Redesigning a minibinder for a flavin reductase

The target, flavin reductase from Ktedonobacter sp.: MDANAKKQVLRTFTYGLYAISCANEGEVNIFTANWLTQVSFDPPLIAVSIENTSKSLPMILRSRIFTINVLRAGGRELAGKLGKSAMQHPDKLASIGFDIGANGCPILHEALAWVACEVRHATETGDSTLVVGEVVDVGILGEGQSLTMSEAGFKHAG

The starting binder, 93 residues long: GRRLTPQDALEVLKDLFKYFRANGDEEGAELLRRLYRRNAPALNEAVKAVFREARREGRKLSPKEALEIMARFFRENGEEELAREVEEFLRSQ

The two are predicted to dock like this:
Amino acid sequence: MDANAKKQVLRTFTYGLYAISCANEGEVNIFTANWLTQVSFDPPLIAVSIENTSKSLPMILRSRIFTINVLRAGGRELAGKLGKSAMQHPDKLASIGFDIGANGCPILHEALAWVACEVRHATETGDSTLVVGEVVDVGILGEGQSLTMSEAGFKHAG
Amino acid sequence: GRRLTPQDALEVLKDLFKYFRANGDEEGAELLRRLYRRNAPALNEAVKAVFREARREGRKLSPKEALEIMARFFRENGEEELAREVEEFLRSQ
């Protein structure tokens, strides 16, 4: 398989850009994700693929909760801060405004909307783990368009 | 001072978990997990009260002192079930 063609083709998909938040025993993290989609209406289920090396994956698997923060169009700078590795940037959240949501996960002040999820199952998918969460609560914080990978100029596929 | 943030409260909570884990106190750790699961925002506000009291007294508070402040905060703010859980834990010590 041509490696350049694979990257080119897989990057033609339309990807949103979200900030996933998690909390476990007093520790929180917020990280960006673009491998995310709804996968069921009833029950309402969201799938997100999380790299196995992520600090947040073990937190989510232990706590069984996460929250999806829908980022606003124009939010590239915020997404950039959140996309930094928590291992390499342990204080990346110091300048980030958030509240603690009812499920215990951060809700960004600048988010367009949020989706609270409870983990139903997780499946290894090579170098990542597909986490399936049931939507248990939602909130709308503003109006406008959500941020996409195309607007942000980030490439994470292929 | 400055306005307390959710992160300030999370540091207090993390320290309490660390204490219970280091002492093998699974009952204390489970209490904190139940409180967080039931009403994380209320717990966050209660531990901010602990942070404020520690700052006022200029010293680190013991886990027992922290839990007593949390129980009082829950009672004063109408979180009677959370207060009862903490009070029952304290009586069992």

The site is a patch of target strands and loops. From the binder's first helix, P6 rests on target F98 and I100, L10 on target G26 and V28, L13 and K14 on target G26, and F17 on target E25. Binder R21 and R33 both form salt bridges with that glutamate. In the second helix, Y36 touches target A23 and hydrogen-bonds to the backbone of target G104. In the third, P41 and N44 cover target I100 to A102.

Every structure and binding outcome here is computed, and nothing is measured. Each mutant alters the working design, the best binder so far, and is compared with it. Target residues are marked as such; all others are the binder's.

Problem: What does L13M+Y36F do?

Solution: Predicted binding is greatly reduced, with no reliable placement on the target. Phenylalanine lacks the hydroxyl Y36 offers to target G104, and methionine is more flexible than the leucine on target G26. Either could be responsible.

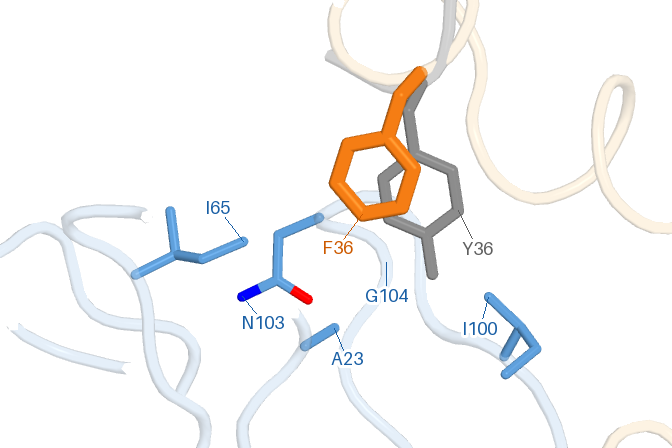
Y36F near target A23 and G104, with the old side chain gray, the new one orange and target residues blue. Throughout, dashed lines are the polar contacts of just the one model drawn; the text goes by what most predictions agree on, which may be fewer bonds.

Problem: How does F17K+A40Q fare?

Solution: It is far inferior by the score, and its position is uncertain. Lysine could pair with target E25 but gives up the ring lying against it. A40, in the third helix, only grazes target I100 to A102 and G104, where glutamine may not fit.

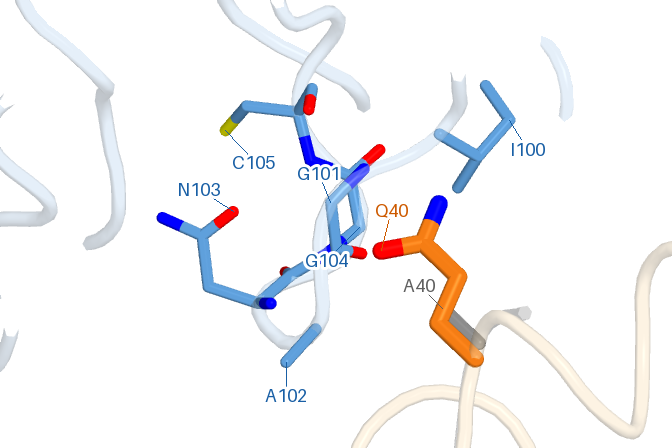
A40Q, overlaid on the earlier pose, near target I100 to C105.

Problem: What follows from L16M+R34E?

Solution: Predicted binding is improved, and this becomes the working design. Neither position, in the first and second helices respectively, keeps a steady target contact before or after. One change stays hydrophobic and the other reverses a charge, but the contacts do not explain the gain.

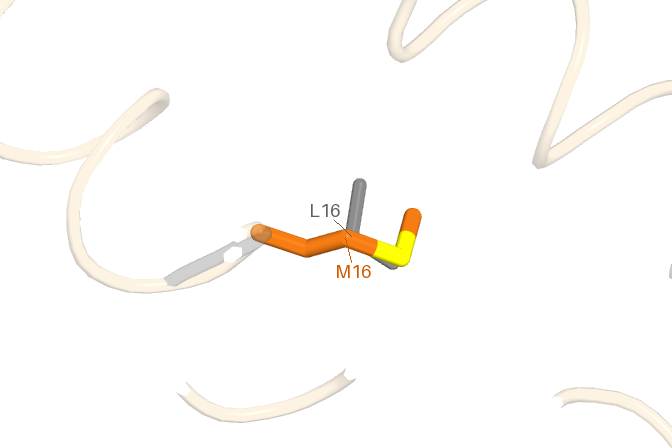
L16M, with no target residue close enough to draw.

Problem: What happens with Q7S+R21K?

Solution: Predicted affinity decreases sharply, and no trustworthy complex emerges. In the working design, Q7 of the first helix lies on target F98 and hydrogen-bonds to the backbone of target L93. Serine may be too short for that, while lysine keeps R21's charge but lacks its forked tip for gripping target E25.

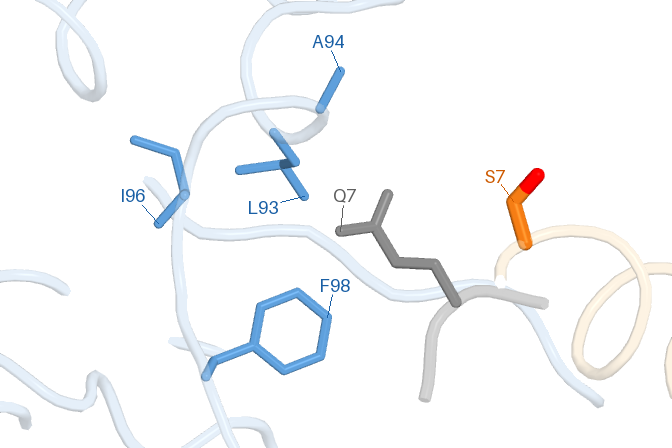
Q7S, overlaid on the earlier pose, near target L93 and F98.

Problem: How does P6F+P41L compare?

Solution: Predicted binding is much reduced. F6 keeps target I100 but loses F98, and L41 keeps target A102 but loses G101. L10 leaves target V28 and N44 leaves target I100. Y36 gains target I65, while R33 comes against target R62, a like charge. The larger side chains seem to shift the binder off its seat.

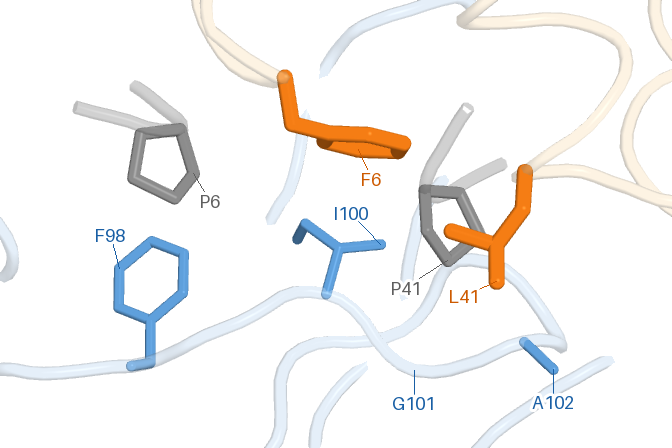
P41L and P6F with target F98, I100, G101 and A102.

Problem: What is the effect of L13F+A40P?

Solution: Predicted affinity decreases. F13 still lies on target G26, and P40 now presses against target A102 and G104, which alanine only brushed. Proline may strain the helix, or phenylalanine may crowd the loop; closer contact alone is not enough.

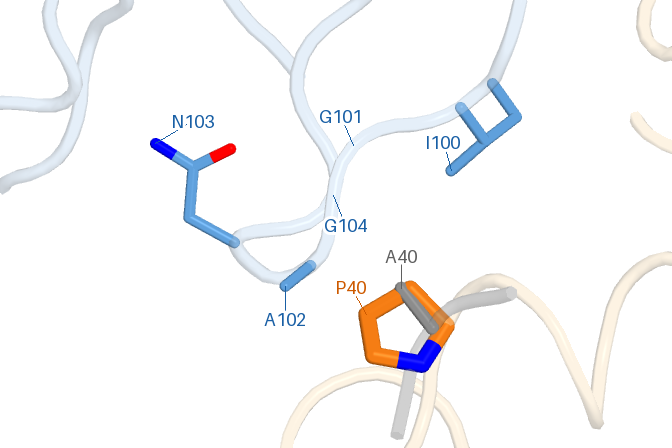
A40P beside target I100 to G104.

Problem: Where does Q7S+K14A+P41G lead?

Solution: Predicted binding falls steeply, leaving the arrangement unresolved. All three changes shrink a contacting residue: Q7 at target L93 and F98, K14 at target G26, and P41 at target G101 and A102. Lost surface and a looser third helix are plausible causes.

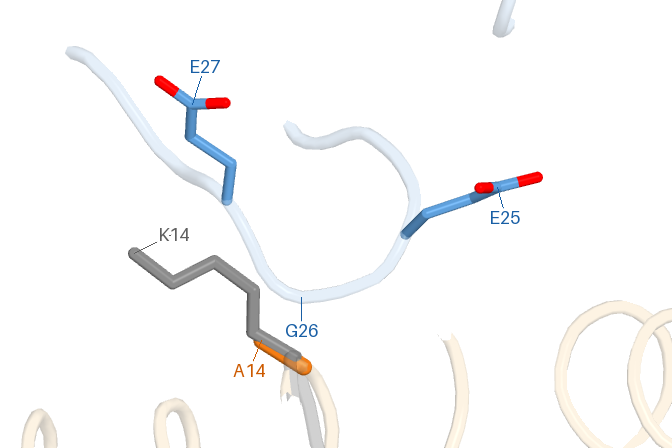
K14A, overlaid on the earlier pose, near target E25, G26 and E27.

Problem: What comes of L10I+R21S+Y36F?

Solution: The mutant is far inferior by the score and finds no dependable fit. Serine removes a positive partner for target E25, phenylalanine cannot hydrogen-bond to target G104, and isoleucine reshapes the surface that meets target G26 and V28. Their shares cannot be separated.

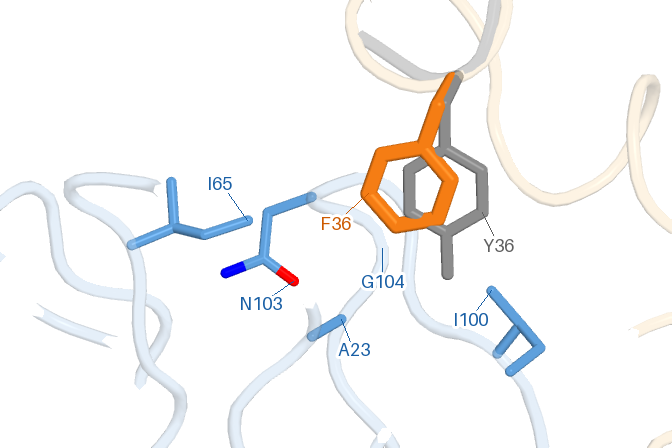
Y36F, overlaid on the earlier pose, near target A23 and G104.

Problem: How does Q7A+R33L+A40I perform?

Solution: Predicted affinity decreases heavily, with no convincing docking. The nonpolar replacements can make neither Q7's hydrogen bond to target L93 nor R33's salt bridge to target E25. Isoleucine also adds bulk beside target I100 to G104.

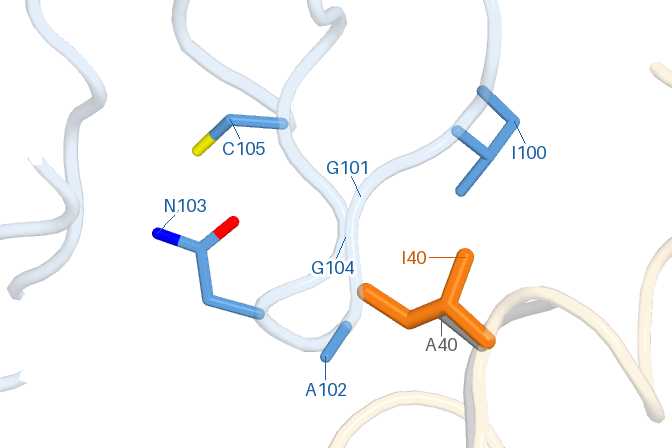
A40I, overlaid on the earlier pose, near target I100 to C105.

Problem: What does Q7G+P41M bring?

Solution: Predicted binding is strongly reduced, and the binder's location is unclear. Glycine has no side chain to reach target L93 or F98. Long, flexible methionine may sit less neatly than compact proline on target G101 and A102.

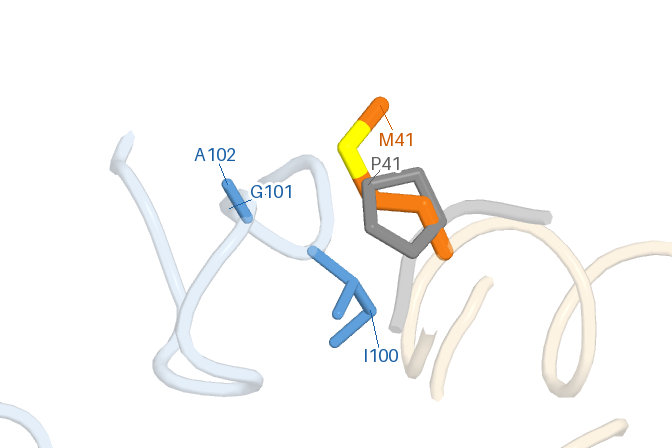
P41M beside target I100, G101 and A102.

Problem: What happens with Q7F+R21Y+P41F?

Solution: By the score it is far inferior, without a credible bound arrangement. Aromatic rings replace the amide bonded to target L93, the charge paired with target E25 and the proline on target G101 and A102. Added bulk apparently does not make up for these contacts.

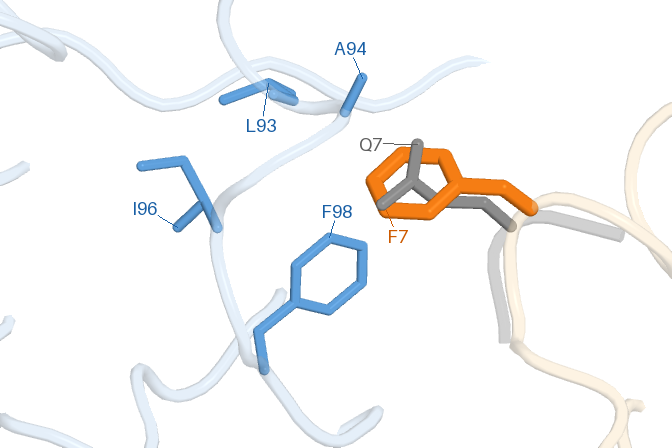
Q7F, overlaid on the earlier pose, near target L93 and F98.

Problem: What is the result of E11K+E79K?

Solution: Predicted affinity increases, and both changes are carried forward. Position 11, in the first helix, and position 79, in a loop, have no lasting target contact with either charge. Q7, however, gains a hydrogen bond to the backbone of target I96. The benefit may be indirect, perhaps through the binder's more positive charge.

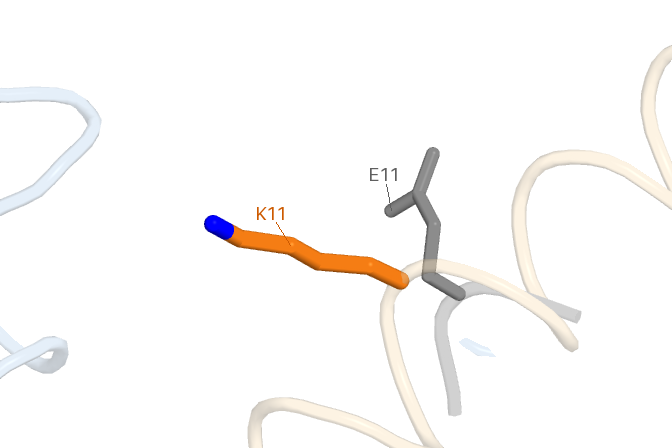
E11K, with no target residue in drawing range.

Problem: How does L13M+K14N fare?

Solution: Predicted binding drops a long way, and no placement is reliable. L13 rests on target G26, whereas K14 now only skims target E25 to E27. Asparagine removes a positive charge near those two glutamates, though L13M, shared with an earlier inferior mutant, could equally be the cause.

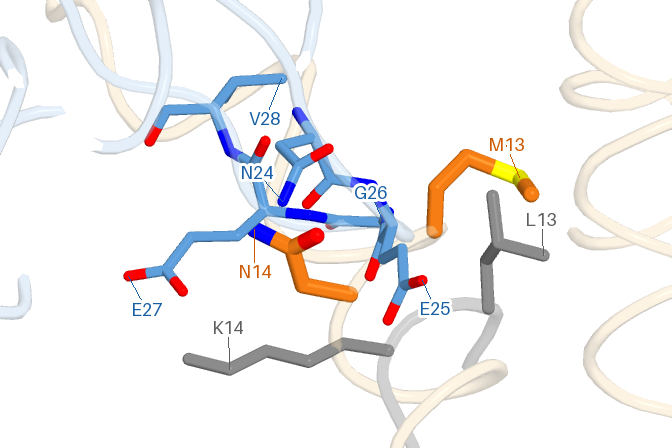
K14N and L13M, overlaid on the earlier pose, near target N24 to V28.

Problem: What follows from F17Y+A40G?

Solution: Predicted affinity decreases greatly, and the binder adopts a different pose. Where F17 lay on target E25, Y17 touches target D99 and I100 and hydrogen-bonds to D99. Position 40 moves from the edge of target I100 to G104 and grazes target E27 instead. The new bond thus accompanies a rearranged interface, for which either change could account.

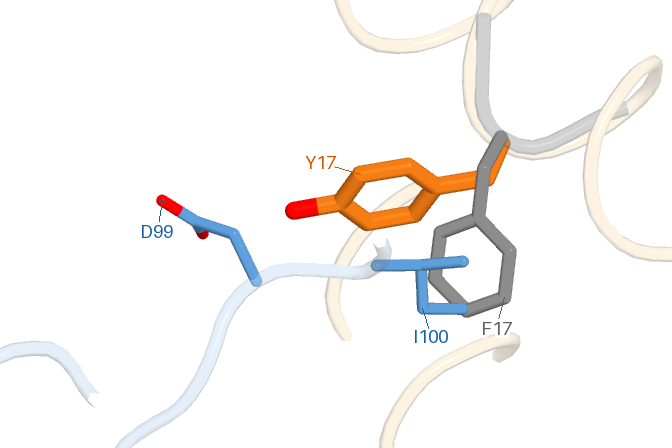
F17Y near target D99 and I100, with the old binder overlaid on the new pose.

Problem: What does F17H+R21F+Y36K do?

Solution: Predicted binding is severely reduced, with no well-defined complex. Target E25 loses a salt-bridge partner and has its neighboring ring swapped for a smaller, polar one. Lysine is probably a poor substitute for tyrosine's flat ring and hydroxyl at target G104.

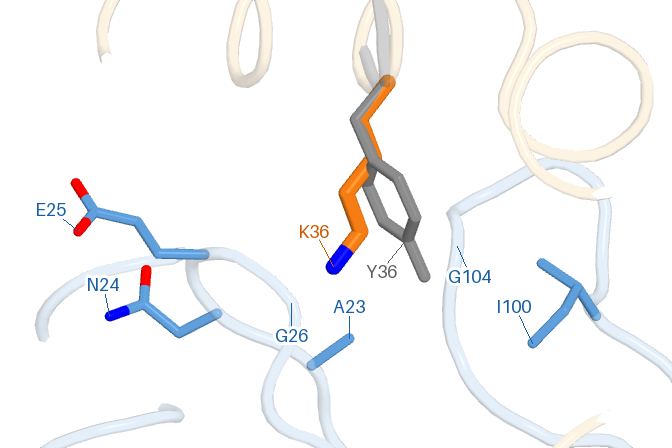
Y36K, overlaid on the earlier pose, near target A23 to G26 and G104.

Problem: How does A9G+A22E+L82M compare?

Solution: It is superior by the score and becomes the working design. Positions 9 and 22, in the first helix, and 82, in the fifth, make no steady target contact before or after. L10 newly reaches target I100, suggesting a small adjustment of the first helix, but no single change can be credited.

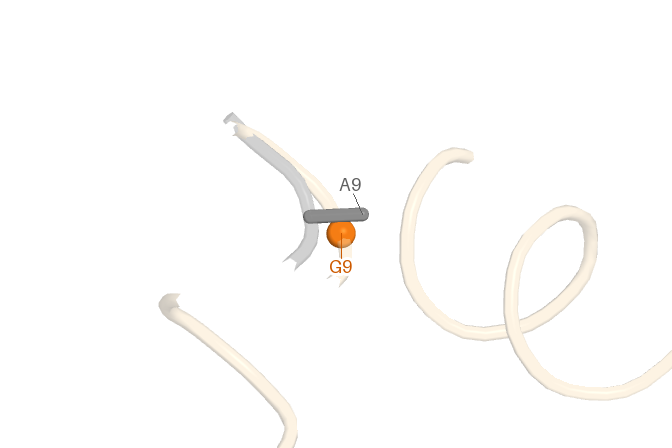
A9G, with no target residue near enough to show.

The best design overall carries A9G+E11K+L16M+A22E+R34E+E79K+L82M. Its predicted binding is greatly improved over the start, and its interface is modelled with confidence.

The final sequence: GRRLTPQDGLKVLKDMFKYFRENGDEEGAELLRELYRRNAPALNEAVKAVFREARREGRKLSPKEALEIMARFFRENGKEEMAREVEEFLRSQ

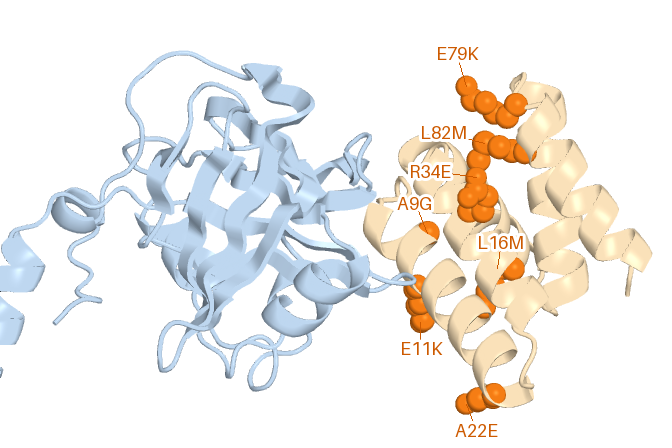
The final complex, with the target pale blue, the binder pale orange and side chains differing from the start as orange spheres.

What does this target want from a binder? The predictions favor arginines at 21 and 33 to pair with target E25, with F17 alongside. They favor a glutamine at 7, reaching the backbone of target L93 and I96, and a tyrosine at 36, bonding to that of target G104. Packing comes from compact prolines at 6 and 41 against target F98 to A102, leucines at 10 and 13 on target G26, with L10 extending to target V28, F98 and I100, and from K14 on target G26 and N44 on target I100. Position 40 does best as alanine among the residues tried.

These preferences are inferred from combined changes, so none is isolated. The pattern nonetheless argues against removing the polar anchors, enlarging the prolines or bringing R33 near target R62. Every mutant that alters a contacting residue reduces predicted binding, even when the replacement is similar, and every predicted gain comes from positions without steady target contact.